Designing a minibinder against a DUF1499 protein

The target is a DUF1499 domain-containing protein from Sphingobacterium, possibly a single domain of it. Its site spans strands and loops that mix aromatic, aliphatic and charged side chains.

Target sequence: MIKNHKPFRKAITITLSVIAILSLYELGRRNIGGFAGSYPFAETWTIHHPLEDVKLRLAKLHRISPNLFRDTASLQFTNAYSSDPSSQDRIDFYYADRDEYVQVIITSSWECDTCAEVALVSFTSRKNSTIRLMNRDFNWFANRREIQTFEDRILRHISED

The binder has 63 residues in three helices and starts as: ESEKARKDMEAFMKRFIDAGKLPTEEEVQEFKELAKKLGLSSAQFAVYMYPLLIGVEEKRLNN

A model of the two together, with the target as the first chain:
């Protein structure tokens, strides 16, 4: 004779409810917008060096560790409006351990004449070409990990005094 | 607050994406001034320009 085991079914129900609540939180976080007016969902930093210095530091990093960059042969910055003094320079990095391109924008800061600003925008998987936006397409733990990874691999090399 | 700013930025982007035309430099300056008034950083503005450019190019290819 098989009896209905209330504790087992209650544990399943609680587990599914927790998953549902966490899923709703993640959907809300991803759709309502993020930190400090973060639409689009990029993570941003201020670098206390002018843009020209940041570019030189990136050139040094490229010479030492070319495999951190999408273009290992040359350091290239893409700019859609080259005549605009506040132009948005795009650079892509590469995370070999994840086989992913990392889309980043750098620009001069309009609030600080001696500063640059960096935006970590997205990740593109080379395996299946999927695009994941920073702060939108990661759960909370993975999002924090990706921020820390970018800080450790890239930002530390351009933000040092 | 930030929701209104987002809507205003999205409306600007939609105007140019639907037309399949890049904004002129004057229109980019208008967009930049809107972003400054709404308290966005230079990086945040730059990130808005990226999907605008992609959306316009996609519209052009489909026409």
């Amino acid at each position: 004779m098989i009896k209905n085991h209330k504790p087992f079914r209650k544990a399943i129900t609680i587990t599914l409810s927790v998953i549902a609540i966490l899923s709703l939180y993640e959907l809300g976080r991803r759709n309502i917008g993020g930190f400090a007016g973060s639409y689009p969902f990029a993570e941003t930093w201020t670098i206390h060096h002018p843009l020209e210095d940041v570019k030189l530091r990136l050139a040094k990093l490229h010479r030492i560790s070319p495999n951190l960059f999408r273009d290992t042969a040359s350091l290239q910055f893409t700019n859609a409006y080259s005549s605009d003094p506040s132009s948005q320079d795009r650079i892509d990095f590469y995370y070999a351990d994840r086989d992913e391109y990392v889309q980043v924008i750098i620009t001069s800061s309009w609030e600080c004449d001696t500063c640059a600003e960096v935006a970590l925008v997205s990740f593109t998987s080379r395996k299946n070409s999927t695009i994941r936006l920073m702060n939108r397409d990661f759960n909370w733990f993975a999002n924090r990990r990706e921020i820390q990874t970018f800080e450790d691999r890239i930002l530390r090399h351009i933000s040092e005094d | 607050e930030s929701e209104k700013a987002r809507k205003d930025m999205e409306a600007f982007m939609k105007r140019f994406i639907d037309a399949g035309k890049l904004p002129t430099e004057e229109e980019v300056q208008e967009f930049k001034e809107l972003a400054k008034k709404l308290g966005l950083s230079s990086a945040q503005f730059a990130v808005y320009m990226y999907p605008l450019l992609i959306g316009v190019e996609e519209k052009r290819l489909n026409n």

All structures and outcomes here are predicted by computation, and none is measured in a laboratory. Each step edits the baseline, the best design so far, and its edits carry forward only if the variant is superior. Edits made together share one outcome. Residues belong to the binder unless marked as the target's.

Step 1. What do Ser42→Gly, Phe45→Tyr and Tyr48→His do in helix 3?

Result: The variant is inferior by the score and has no reliable placement on the target. In the baseline, Ser42 hydrogen-bonds to the backbone of target Ser108 and Trp110, Phe45 rests against that tryptophan, and Tyr48 meets target Tyr39 and Pro40. Glycine removes the bonding hydroxyl and may loosen the helix.

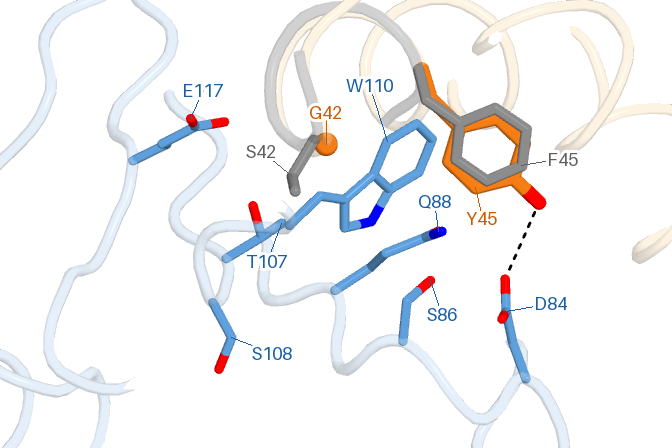
Ser42→Gly and Phe45→Tyr, with old side chains gray, new ones orange, and target residues, including Ser108, Trp110 and Glu117, blue. Each close-up shows one of several predicted models, with close polar atoms joined by dashes; the text goes by what most predictions agree on, which may be fewer bonds.

Step 2. How do Glu10→Asp in helix 1 and Leu40→Pro in a loop fare?

Result: By the score, this pair is inferior, and its docking is uncertain. Glu10 has no lasting target contact, but the Leu40 backbone hydrogen-bonds to target Trp110. Proline restricts the backbone and lacks an amide hydrogen, so it may disturb that loop.

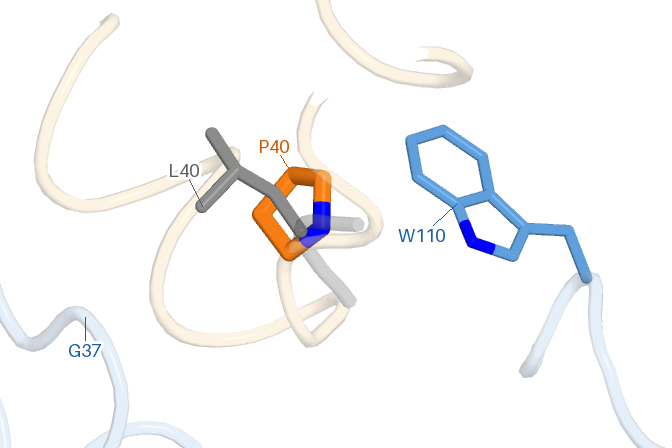
Leu40→Pro, overlaid on the baseline pose, with target Gly37 and Trp110.

Step 3. What follows from Arg6→Ser, Ser42→Val and Met49→Leu?

Result: The design is inferior by the score, with no dependable binding geometry. Before the edits, Arg6 in helix 1 lies against target Tyr39, and Met49 against target Tyr81. Shorter replacements may miss these rings, and valine cannot make serine's side-chain hydrogen bonds.

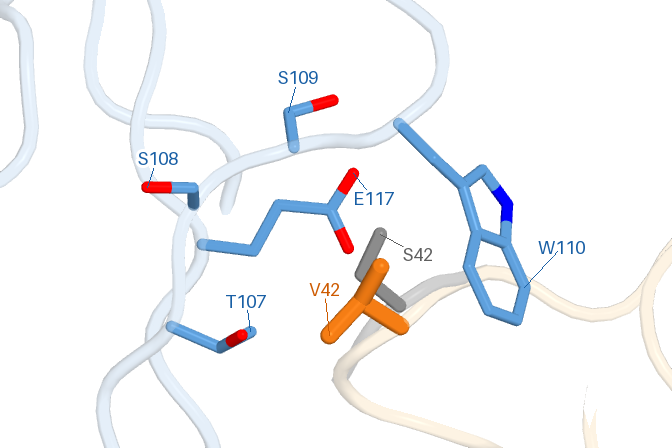
Ser42→Val, overlaid on the baseline pose, with target Ser108, Trp110 and Glu117.

Step 4. What about Pro23→Gln in a loop, with Met49→Ile?

Result: These edits prove inferior by the score. Both original residues engage target Tyr81, Pro23 through a backbone hydrogen bond and Met49 through packing. That patch may be disrupted, though the new complex is too uncertain to tell.

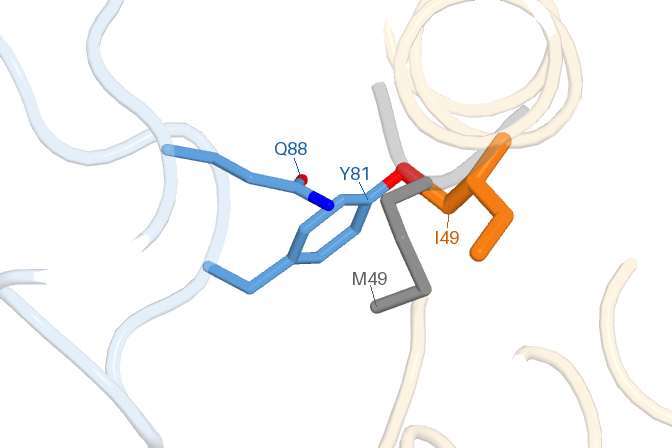
Met49→Ile with target Tyr81 and Gln88.

Step 5. How do Glu10→Met, Tyr50→Ile and Ile54→Lys compare with the baseline?

Result: The variant is superior by the score and becomes the baseline. In helix 3, Ile50 keeps tyrosine's contact with target Ile105 but gives up target Arg90. Positions 10 and 54 have no steady partner before or after, so the contacts leave the gain unexplained.

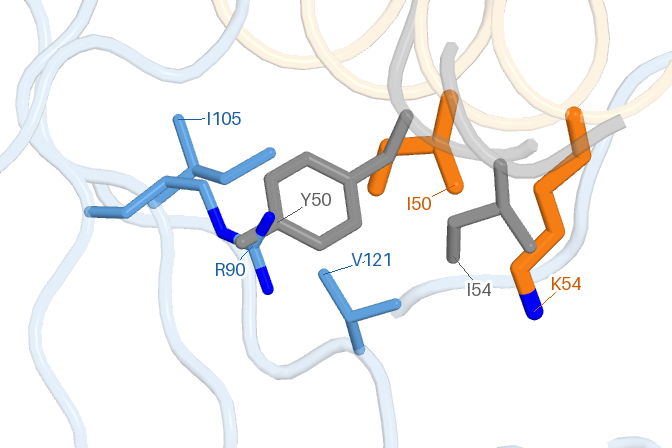
Tyr50→Ile and Ile54→Lys with target Arg90, Ile105 and Val121.

Step 6. What happens with Lys32→Gln in helix 2 and Ser42→Lys?

Result: This pair is superior by the score, and both edits are kept. Position 32 stays against target Trp110. Lys42 gives up serine's bonds to the target backbone, but hydrogen-bonds to target Ser108, lies along target Thr107 and Trp110, and retains its own backbone bond to target Glu117. Its long chain may offer enough packing to offset losses nearby, where Ser41 releases target Glu117 and Ala43 leaves target Thr44.

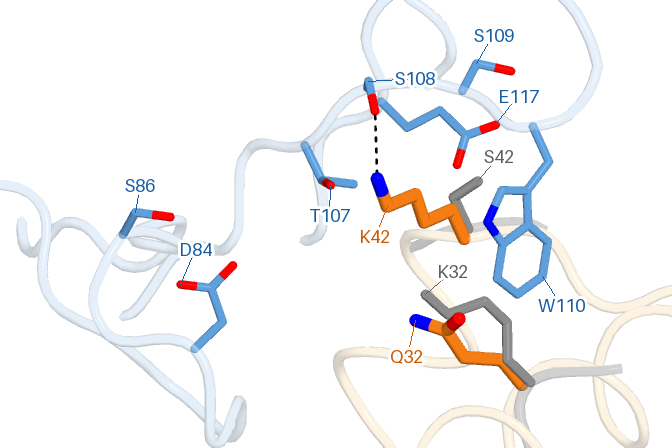
Ser42→Lys and Lys32→Gln with target Thr107, Ser108, Trp110 and Glu117.

Step 7. What comes of Glu25→Ile in helix 2 and Ile50→Val?

Result: By the score, the variant is inferior. Ile25 sits against target Ser83, which glutamate only grazes. However, Ile50 packs against target Ile105 and Val121, whereas Val50 just brushes the former, suggesting that valine is too small. The binder also shifts, bringing Val47 onto target Val121 and taking Met10 off target Phe35.

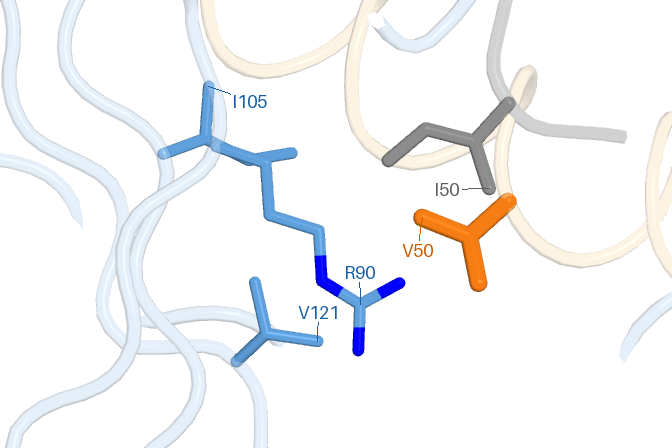
Ile50→Val with target Arg90, Ile105 and Val121.

Step 8. How does the design respond to Lys42→Tyr, Phe45→Tyr and Ala46→Ile?

Result: It is far inferior by the score and cannot be placed reliably. In the baseline, Lys42 and Phe45 meet target Trp110, while Ala46 touches target Ile105. Added rigid or branched bulk may crowd this face of the helix.

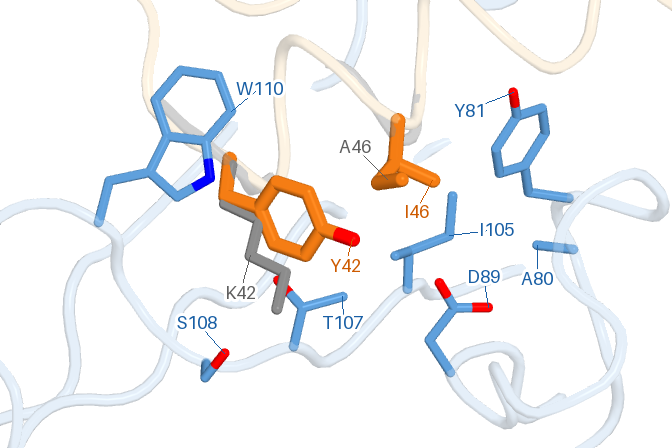
Lys42→Tyr and Ala46→Ile with target Ile105, Thr107 and Trp110.

Step 9. What is the effect of Leu40→Ala and Met49→Leu?

Result: The pair comes out inferior by the score. Position 40 still skims target Trp110, and position 49 still meets target Tyr81. Met10 loses target Phe35, but the contacts at the edited positions offer no explanation.

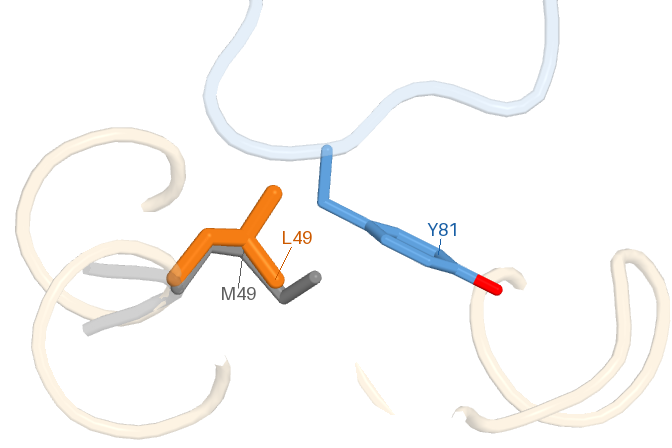
Met49→Leu with target Tyr81, the old binder overlaid on the new pose.

Step 10. Where do Glu25→Arg and Tyr48→Phe lead?

Result: They give a design that is inferior by the score. The binder moves, and position 25 trades a faint contact with target Ser83 for one with target Pro85. Phe48 keeps target Pro40 and adds target Leu24, so extra contact alone does not ensure a gain.

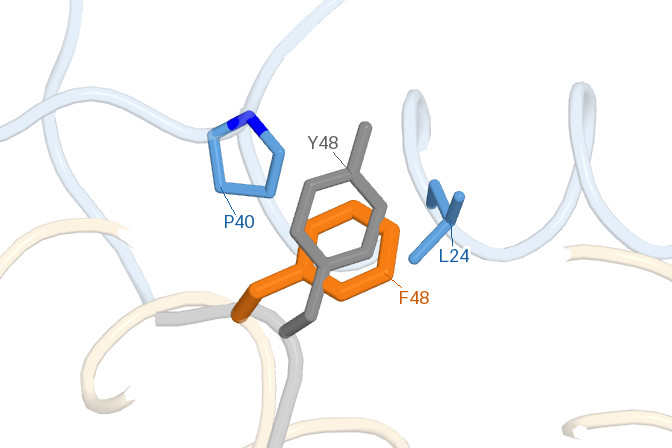
Tyr48→Phe with target Leu24 and Pro40, the old binder overlaid on the new pose.

Step 11. What if Met10→Glu, Lys42→Ser and Lys54→Ile restore the starting residues?

Result: The reversal is far inferior by the score, and no trustworthy complex emerges. It removes the methionine that meets target Phe35 and the lysine lying along target Thr107 and Trp110. Either loss may matter, as may that of Lys54, although it has no steady target contact.

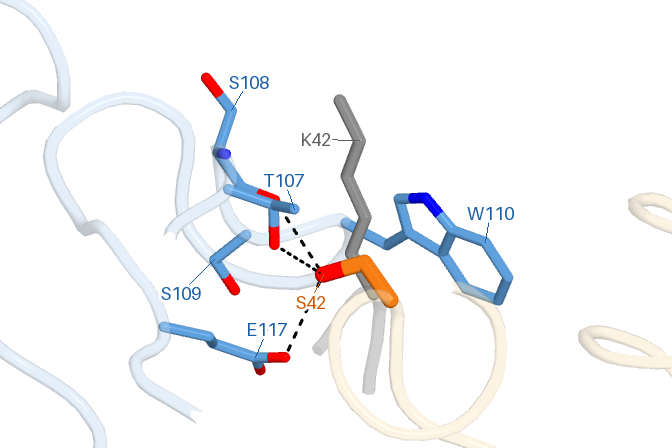
Lys42→Ser with target Thr107, Ser108 and Trp110.

Step 12. What do Ala46→Lys, Ile50→Tyr and Pro51→Phe do in helix 3?

Result: Superior by the score, this variant becomes the baseline. In a shifted pose, Lys46 keeps target Ile105 and adds a salt bridge to target Asp89 and a hydrogen bond to target Tyr81. Tyr50 exchanges target Ile105 for target Arg90 while holding target Val121. Pro51 only grazes target Gly37 and Ser38, whereas Phe51 settles against target Val121 and Leu133. Charge pairing, hydrophobic burial and removing a helix proline could all help, despite Met10 leaving target Phe35.

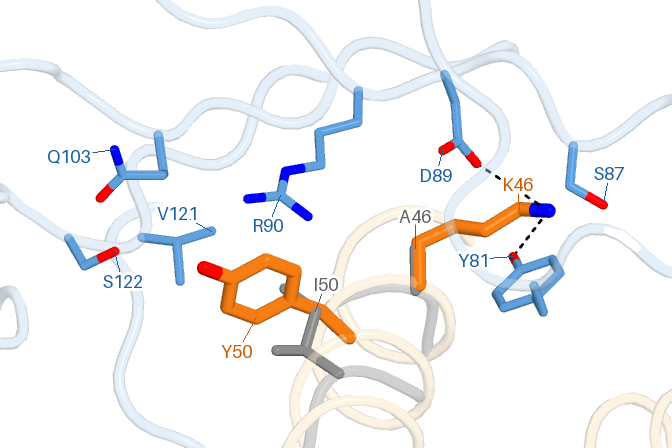
Ala46→Lys and Ile50→Tyr with target Tyr81, Asp89, Arg90 and Val121.

Step 13. How do Ser41→Arg in the loop and Gln44→Lys in helix 3 fare?

Result: The design is superior by the score, so both edits carry forward. Ser41 scarcely reaches target Trp110 and Glu117, while Arg41 lies against that glutamate and hydrogen-bonds to target Thr44. Position 44 switches its hydrogen bond from target Ser38 to the backbone of target Pro40. Longer reach and positive charge near the glutamate plausibly help. As the binder resettles, Glu1 gains target Tyr39, Tyr48 loses it, and Tyr50 reaches target Phe35.

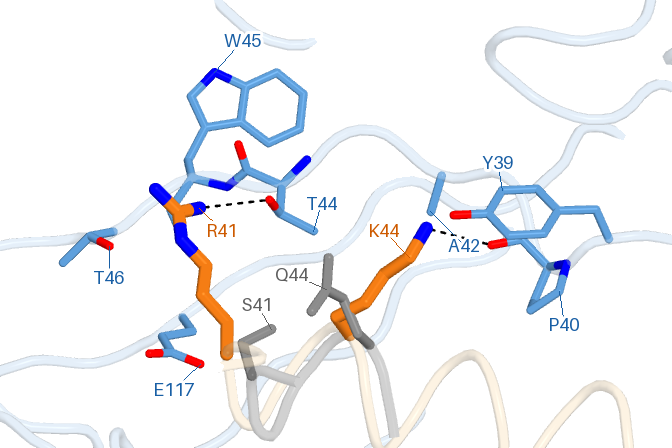
Ser41→Arg and Gln44→Lys with target Pro40, Thr44 and Glu117.

Step 14. What follows from Glu1→Leu, Tyr48→Phe and Phe51→Met?

Result: This set is inferior by the score. At the binder's tip, Leu1 loses glutamate's hydrogen bond and packing with target Tyr39, while Phe48 hardly reaches target Pro40. Phe51 nestles among target Phe35, Ser38, Tyr39, Pro40, Val121 and Leu133, but Met51 merely brushes the last, suggesting that a ring fits better. The pose changes too, and although Lys44 gains contacts, Tyr50, Lys54 and Glu58 lose interactions with target Phe35.

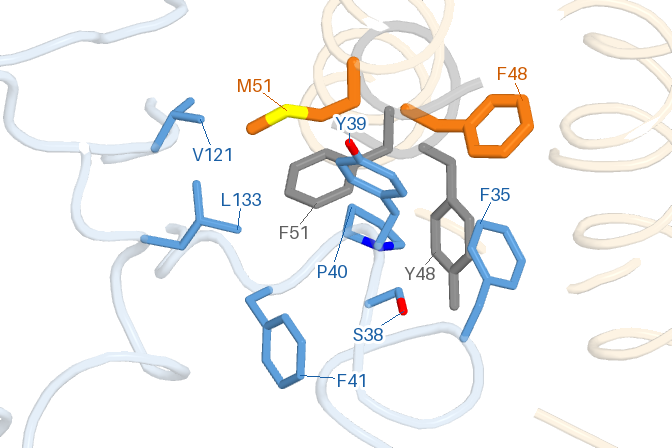
Phe51→Met and Tyr48→Phe with target Phe35, Pro40, Val121 and Leu133.

Step 15. What about Tyr48→Lys and Glu58→Ile in helix 3?

Result: By the score they are far inferior, and the binder's position is unresolved. In the baseline, Tyr48 covers target Pro40, and Glu58 hydrogen-bonds to the backbone of target Phe35 and Ala36. Lysine has no ring and isoleucine no polar side chain, so the hold on this target loop probably suffers.

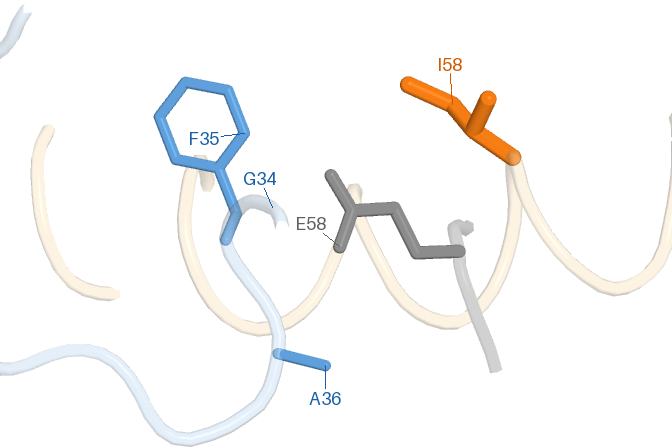
Glu58→Ile, overlaid on the baseline pose, with target Gly34, Phe35 and Ala36.

Step 16. What comes of Ala35→Val in helix 2, with Lys46→Gln and Tyr50→Leu?

Result: The variant is far inferior by the score. Position 35 stays on target Trp110. Gln46 keeps lysine's packing and hydrogen-bonds to target Tyr81, but cannot form the salt bridge to target Asp89. Leu50 gains target Gln103 and Ile105 while losing target Phe35. Elsewhere, Met13 replaces Glu1 and Arg6 at target Tyr39. The missing charge pair is a plausible cause, though it is not tested alone.

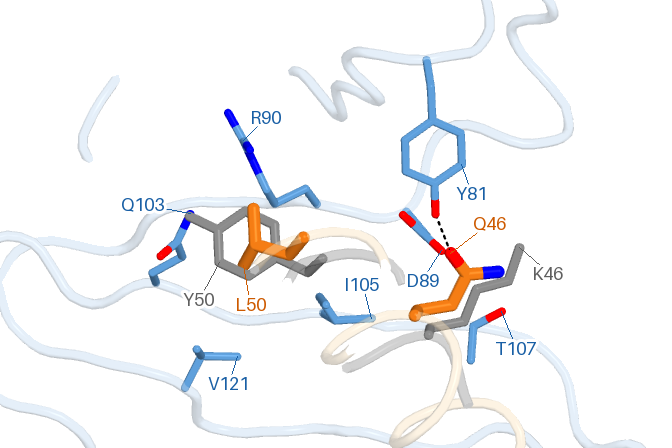
Tyr50→Leu and Lys46→Gln with target Tyr81, Asp89, Arg90 and Ile105.

Step 17. What happens with Asp18→Glu in helix 1 and Glu57→Lys in helix 3?

Result: The pair is far inferior by the score, with no convincing docked arrangement. Neither original residue steadily touches the target, so the contacts do not account for the drop.

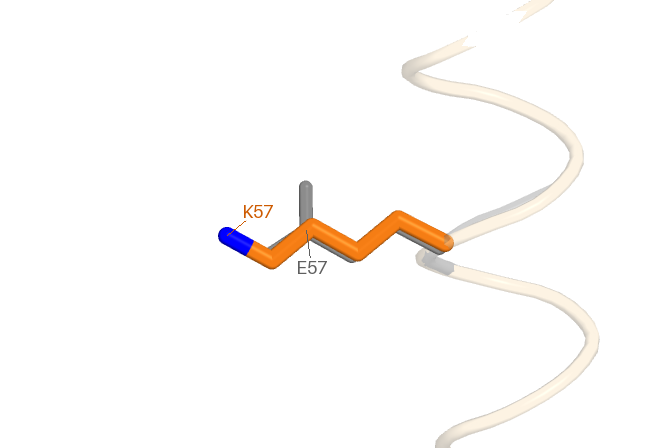
Glu57→Lys, overlaid on the baseline pose, with no target residue near enough to draw.

The best design comes from step 13. It is far superior to the start by the score, and its interface is predicted with confidence. It carries Glu10→Met, Lys32→Gln, Ser41→Arg, Ser42→Lys, Gln44→Lys, Ala46→Lys, Pro51→Phe and Ile54→Lys, with position 50 back at tyrosine.

Final sequence: ESEKARKDMMAFMKRFIDAGKLPTEEEVQEFQELAKKLGLRKAKFKVYMYFLLKGVEEKRLNN

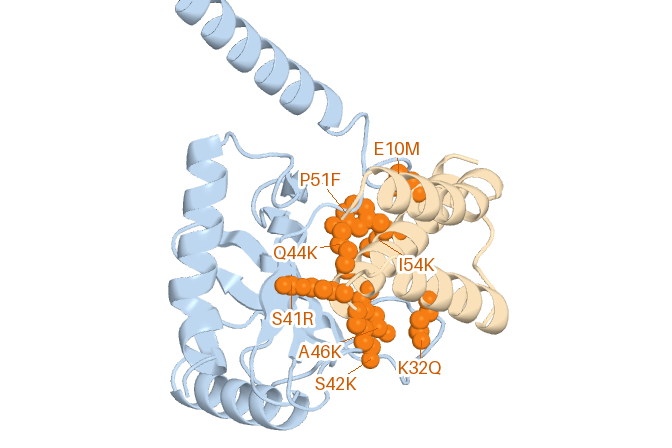
The final complex, with the target pale blue, the binder pale orange and side chains that differ from the start as orange spheres.

The predictions favor an interface carried by helix 3, although no edit is tested alone. Long, positive side chains suit its beginning and the preceding loop: Arg41 beside target Glu117, Lys42 along target Thr107 and Trp110, Lys44 at the backbone of target Pro40, and Lys46 paired with target Asp89. Farther along, they favor Tyr48 on target Pro40, Met49 on target Tyr81, aromatic rings at 50 and 51 against target Phe35 and Val121, and Glu58 bonding to the target's loop backbone.

The same predictions disfavor combinations that put proline at 40, replace Lys42, neutralize Lys46, substitute Phe45, Tyr48 or Met49, remove the ring at 51, or make 58 hydrophobic. They also suggest care with Asp18 and Glu57, even though neither has a steady partner on the target.